# Shaping a nanobody against PqqD

The target was PqqD from Lentisphaerota, a small protein of pyrroloquinoline quinone biosynthesis. The site combined a largely nonpolar helical face with neighbouring strands and a charged loop.

Target sequence: MFEFMQKRKSSGLDRRTSLMAIPVVNASVVSVPKKQGLEITLDVRRGDGFLARFQPPVMQRRVELDEIGAAVYGMIDGERSALDIVNWFVGQYKVNRREAELSCVEFLKSLAQRGVISIAVR

Starting nanobody: EVQLVESGGGVVQPGGSLRLSCVASRIDLNRSILAWYRQTPGNQRDWLATIISDPLFVYADSVKGRFTVSRDNAKNTVYLQMNSLRPEDTALYYCRDRNQRYWGQGTLVTVSS

All structures and outcomes here came from computational prediction, not from experiment. Residues are numbered sequentially along each chain, not by an antibody scheme.

Initially, the binder's CDR2 loop covered target Leu38, Ala70 and Ala71, CDR1 reached the strand bearing Val30 and Pro33, and CDR3 met the loop around Asp77. Each trial made two replacements in the baseline, the best binder so far.

## Trial 1: I33S and R98P

Binder Ile33 rested on target Tyr73 and Gly74, while binder Arg98 touched Val25 and Asp77 and hydrogen-bonded to Tyr73 and Ile76 on the target. The variant underperformed severely in silico. No reliable pose emerged, plausibly because serine offered less nonpolar surface and proline could not donate hydrogen bonds.

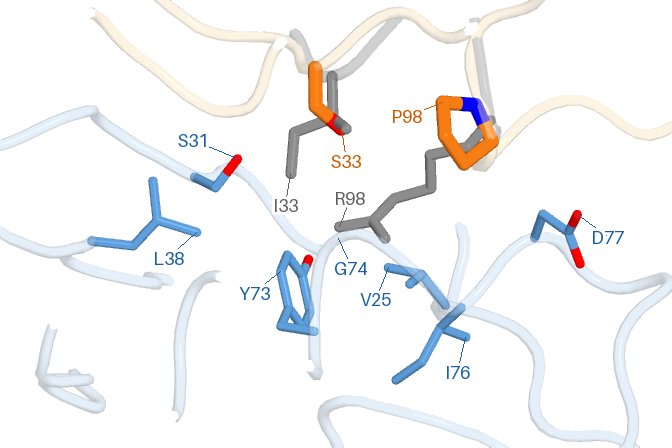
R98P and I33S, with old side chains gray and new ones orange, beside target Tyr73, Gly74 and Asp77 in blue. Throughout, dashed lines are the polar contacts of just the one model drawn; the text goes by what most predictions agree on, which may be fewer bonds.

## Trial 2: R31T and I52Y

Binder Arg31 touched target Val30, and binder Ile52 sat among target Leu38, Ala70, Ala71 and Gly74. In silico, this pair underperformed by a wide margin. The complex could not be placed with confidence; tyrosine may have been too bulky for that shallow patch.

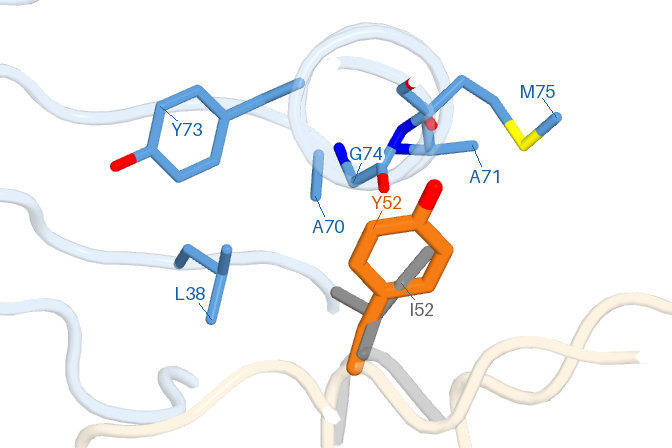
I52Y laid onto the baseline pose, near target Leu38, Ala70 and Gly74.

## Trial 3: I52V and R98N

These replacements shortened binder Ile52, on the target's alanine patch, and binder Arg98, beside target Tyr73. The result outperformed the start in silico and became the baseline. Val52 kept target Leu38 and Ala70, Asn98 hydrogen-bonded to the target backbone at Gly74 and Ile76, and binder Trp103 gained target Glu79. Smaller side chains perhaps allowed a closer fit, though neither replacement was tested alone.

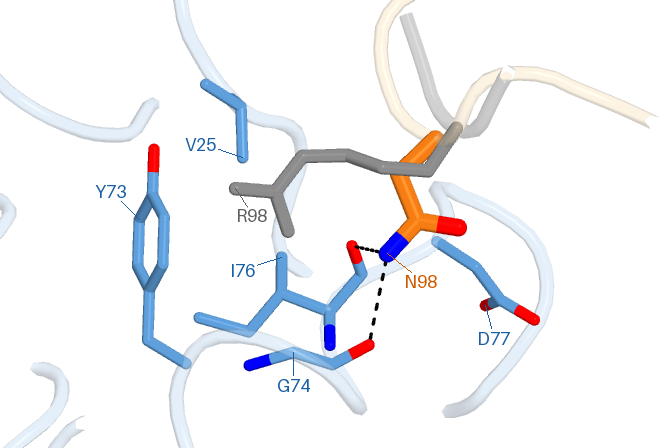
R98N beside target Gly74, Ile76 and Asp77.

## Trial 4: R31Y and N98Q

Binder Arg31 lay against target Val30, while binder Asn98 bonded to target Gly74 and Ile76. The variant roughly matched the baseline in silico and was not kept. Tyr31 met target Val32, and Gln98 bonded to the target backbone at Tyr73 and Ile76, apparently exchanging comparable contacts.

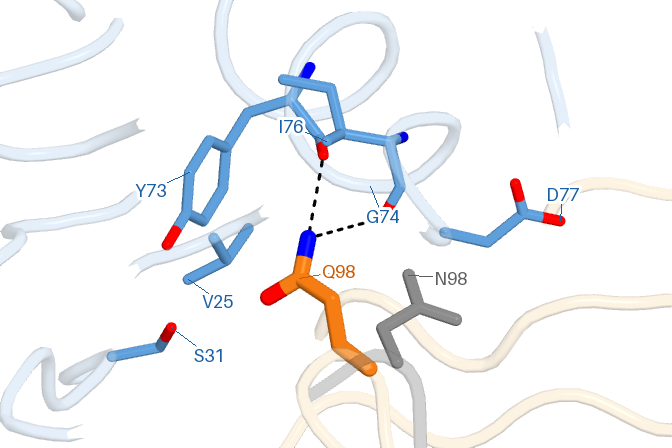
N98Q beside target Tyr73, Gly74 and Ile76.

## Trial 5: S53I and L56M

Binder Ser53 touched target Pro33, and binder Leu56 covered target Ala70 and Ala71. Together the replacements underperformed in silico. Ile53 added target Gly37 and Leu38, and Met56 added target Glu67, but binder Val52 lost Leu38. The new packing may have come at its neighbour's expense.

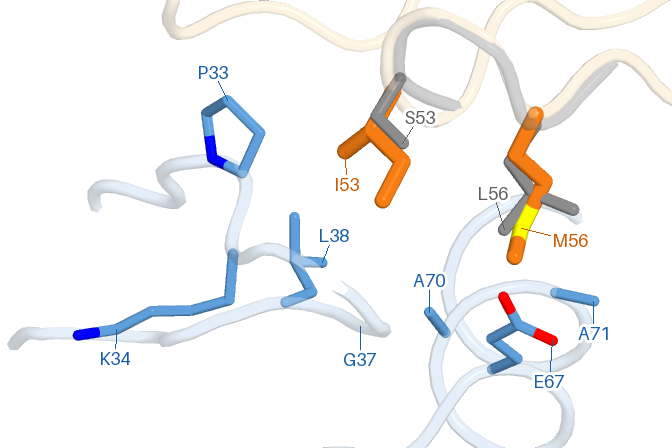
L56M and S53I near target Pro33, Leu38 and Glu67.

## Trial 6: I33S and V52F

Binder Ile33 met target Tyr73 and Gly74; binder Val52 met target Leu38 and Ala70. This design underperformed heavily in silico, with no dependable pose. Removing packing in one place while crowding another could explain it.

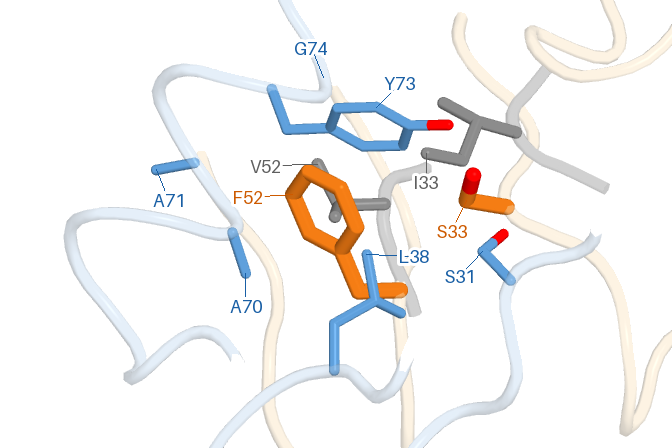
V52F and I33S near target Leu38, Ala70 and Tyr73.

## Trial 7: S53F and V58L

Binder Ser53 and Val58 touched target Pro33 and Trp88, respectively. In silico the pair outperformed the baseline, and both replacements were carried forward. Phe53 spread over target Pro33, Gln36, Gly37 and Leu38, while Leu58 reached target Ala71 and Met75 as well as Trp88. The larger nonpolar side chains probably filled space on both flanks of CDR2.

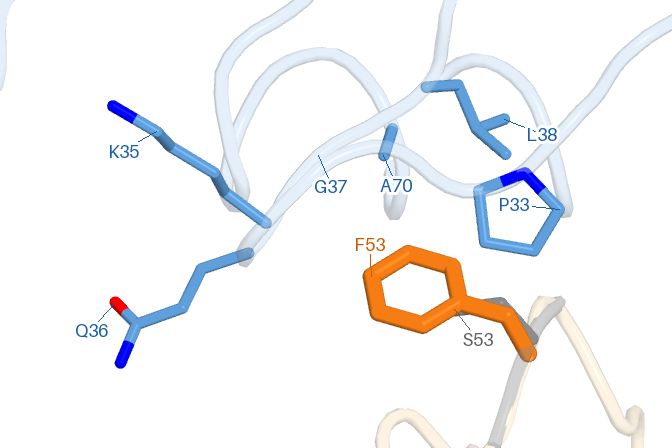
S53F beside target Pro33, Gln36, Gly37 and Leu38.

## Trial 8: F53H and L58F

Binder Phe53 covered the target's Pro33–Leu38 turn, and binder Leu58 lay among target Ala71, Met75 and Trp88. Performance in silico was essentially unchanged, so the baseline stayed. His53 hydrogen-bonded to the target backbone at Gln36 and Gly37, and Phe58 traded target Met75 for Gln92. Gains and losses may have balanced.

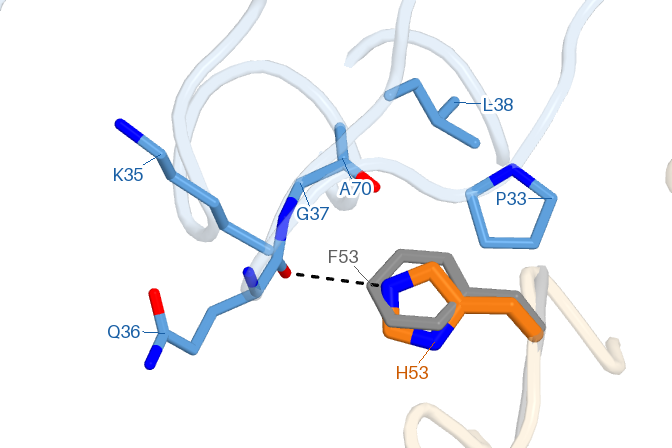
F53H beside target Pro33, Gln36 and Gly37.

## Trial 9: I33V and V52L

Binder Ile33 contacted target Tyr73 and Gly74, and binder Val52 contacted target Leu38 and Ala70. The variant underperformed in silico. Val33 lost target Gly74, Leu52 exchanged target Leu38 for Ala71, and a backbone bond from binder Asn98 moved from target Gly74 to Tyr73. Even conservative replacements seemed to shift the fit.

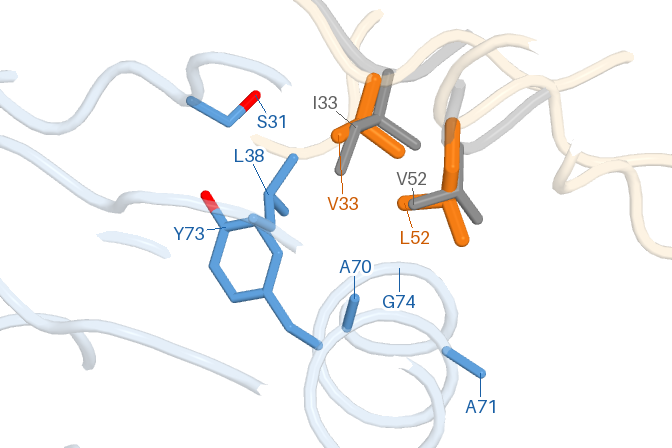
V52L and I33V near target Leu38, Ala70 and Gly74.

## Trial 10: V52G and F53N

Binder Val52 and Phe53 shared target Leu38, with Val52 also on target Ala70. Replacing both gave a design that greatly underperformed in silico. Gly52 made no consistent contact, and Asn53 retained only target Pro33, suggesting that too much nonpolar surface had gone.

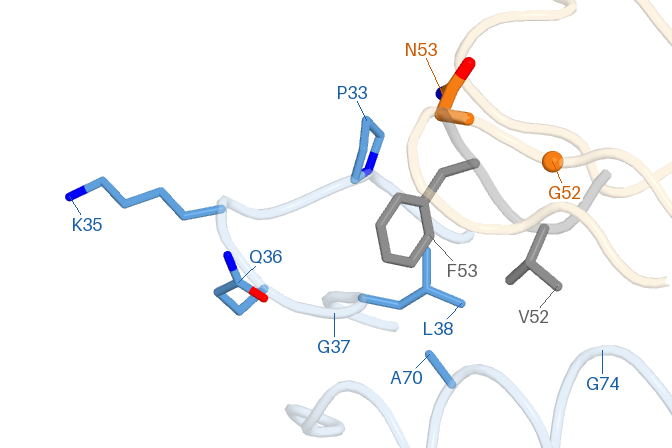
F53N and V52G near target Pro33, Leu38 and Ala70.

## Trial 11: L58Y and N98D

Binder Leu58 nestled against target Ala71, Met75 and Trp88, while binder Asn98 bonded to the target backbone beside Asp77. In silico, the variant underperformed drastically, and its placement was uncertain. Aspartate, unable to donate side-chain hydrogen bonds, may have been repelled by target Asp77, and tyrosine's hydroxyl may have been awkward to bury.

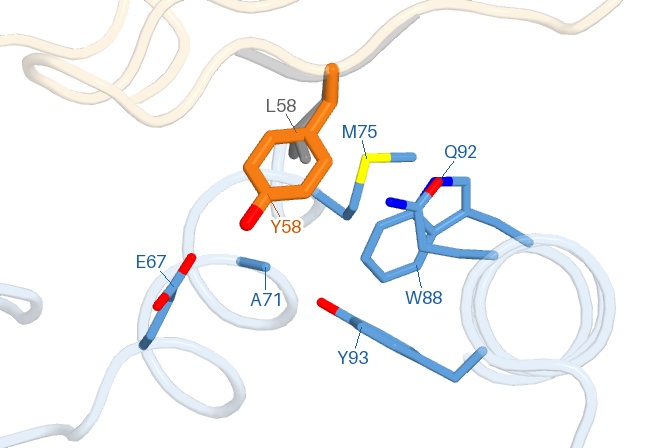
L58Y laid onto the baseline pose, near target Met75, Trp88 and Gln92.

## Trial 12: V52T and F53I

Binder Val52 leaned on target Leu38 and Ala70, next to binder Phe53 on the target's turn. The pair underperformed sharply in silico. Thr52 only grazed target Ala70 and Gly74, Ile53 missed target Gln36, and binder Asn98 lost its bond to Gly74. Threonine resembles valine in shape, so its polarity may have mattered, alongside the loss of the ring at 53.

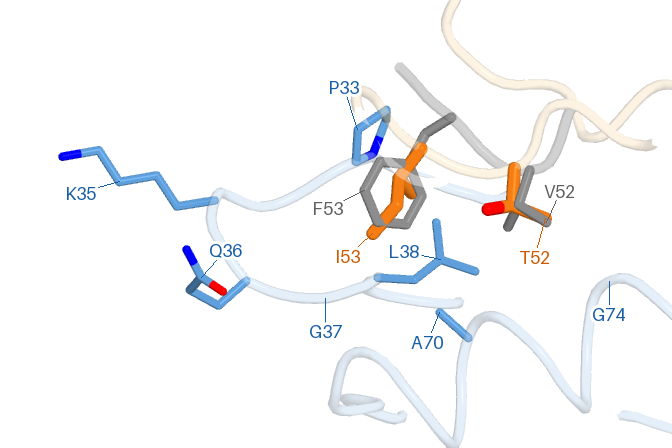
F53I and V52T near target Gln36, Leu38 and Ala70.

## Trial 13: R31Y and L58V

Binder Arg31 lay across target Val30 and Val32, and binder Leu58 bridged target Ala71, Met75 and Trp88. This combination underperformed in silico. Tyr31 kept both valines, but Val58 held only Trp88; binder Val52 also lost target Leu38, and binder Asn99 its bond to target Val29. Shorter reach at 58 was a plausible contributor, though not isolated.

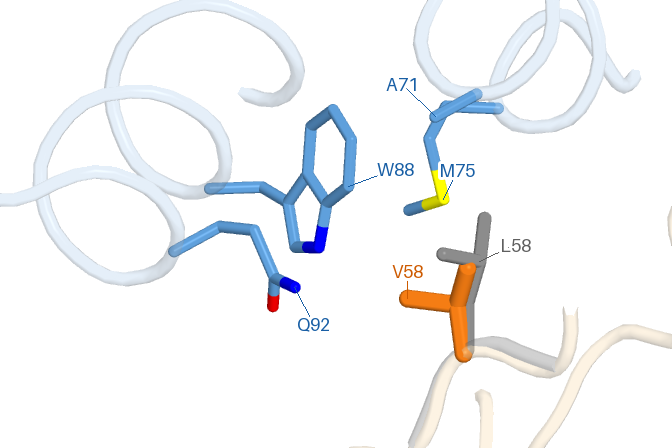
L58V beside target Ala71, Met75 and Trp88.

## Trial 14: N30T and V52L

Binder Asn30 brushed target Ser31, Val32 and Pro33, while binder Val52 sat on target Leu38 and Ala70. By a large margin, the variant underperformed in silico. Thr30 remained peripheral, Leu52 moved to target Gly74, and binder Leu56 lost target Glu67 and Ala71. Leucine's shape may have displaced CDR2.

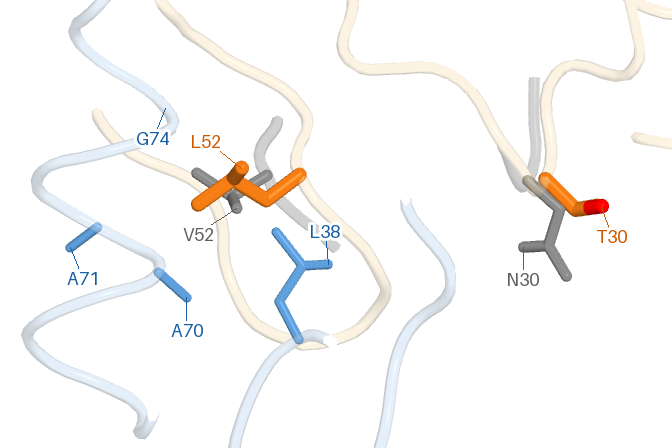
V52L and N30T, with target Leu38, Ala70, Ala71 and Gly74.

## Trial 15: T50W and V52T

Binder Thr50 lightly contacted target Gly74, near binder Val52 on target Leu38 and Ala70. These replacements underperformed severely in silico. Without a trustworthy pose the cause stayed open, but tryptophan's bulk and threonine's polarity were both candidates.

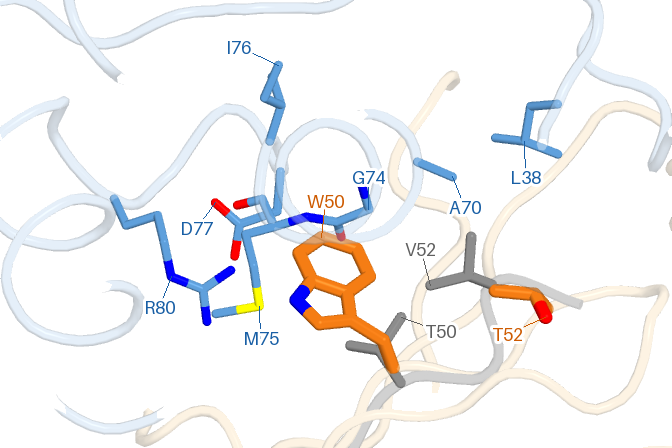
T50W and V52T laid onto the baseline pose, near target Ala70, Gly74 and Met75.

## Trial 16: R96V and R101F

Binder Arg96 hydrogen-bonded to the backbone of target Asp77, and binder Arg101 skimmed target Val24. In silico, the design underperformed. Phe101 settled against target Val24, Asp77 and Gly78, but Val96 made no lasting contact and binder Trp103 lost target Glu79. The added packing perhaps could not offset losing a hydrogen bond and positive charge beside an acidic loop.

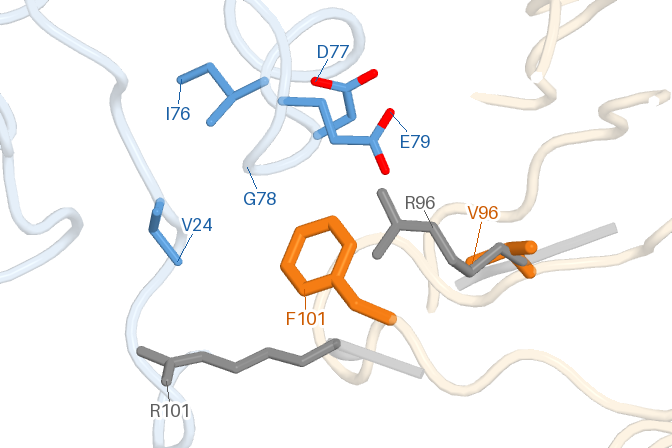
R101F and R96V near target Val24, Asp77 and Glu79.

## Trial 17: L56V and L58V

Binder Leu56 covered target Glu67, Ala70 and Ala71; binder Leu58 covered target Ala71, Met75 and Trp88. The shortened pair underperformed in silico. Val56 lost target Ala70, Val58 kept only target Trp88, and binder Val52 lost target Leu38. Valine probably lacked the reach for this helical face.

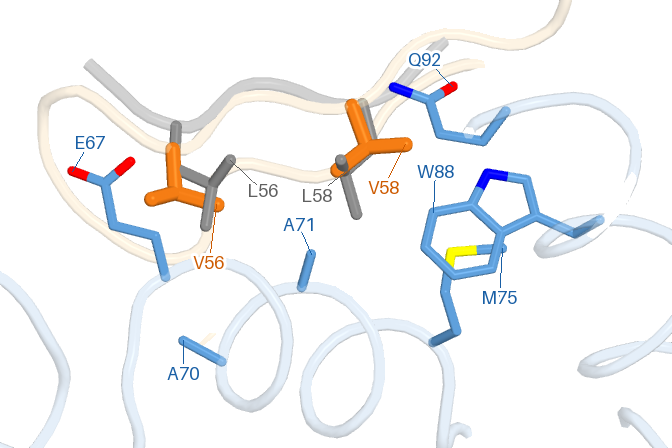
L58V and L56V near target Ala70, Ala71, Met75 and Trp88.

## The resulting design

The overall best came from trial 7 and carried I52V, S53F, V58L and R98N. It outperformed the start in silico, with a confidently predicted interface.

Final sequence: EVQLVESGGGVVQPGGSLRLSCVASRIDLNRSILAWYRQTPGNQRDWLATIVFDPLFLYADSVKGRFTVSRDNAKNTVYLQMNSLRPEDTALYYCRDNNQRYWGQGTLVTVSS

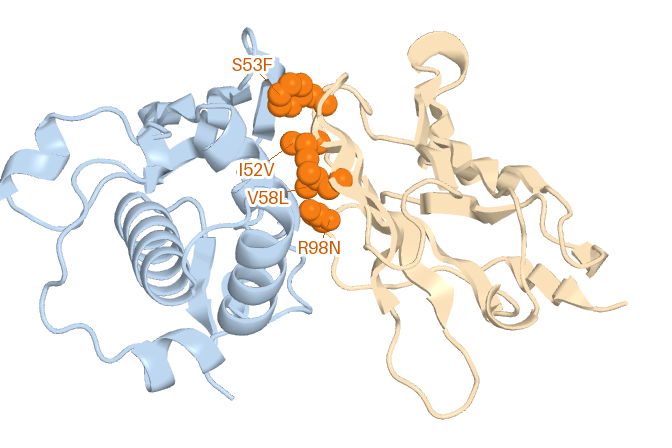
The whole final complex, with the target pale blue, the binder pale orange and side chains differing from the start as orange spheres.

## What this target wants from a binder

Because replacements came in pairs, preferences at single positions remain inferences. The predictions favored a closely fitted, nonpolar CDR2: valine at 52 against target Leu38 and Ala70, a ring at 53 over the target's turn, and leucine-length side chains at 56 and 58 on the helical face. Histidine at 53 with phenylalanine at 58 did about as well.

Around that core, they favored binder Ile33 on target Tyr73 and Gly74, a neutral amide at 98 bonding to the target backbone, and binder Arg96 beside the acidic loop. Binder framework residues Tyr37, Trp47 and Trp103 also made contacts but were never varied.

The predictions disfavored designs with an aromatic residue, leucine, threonine or glycine at binder position 52, smaller side chains at 33, 56 or 58, or proline or aspartate at 98. Overall, they favored added packing that left neighbouring contacts intact.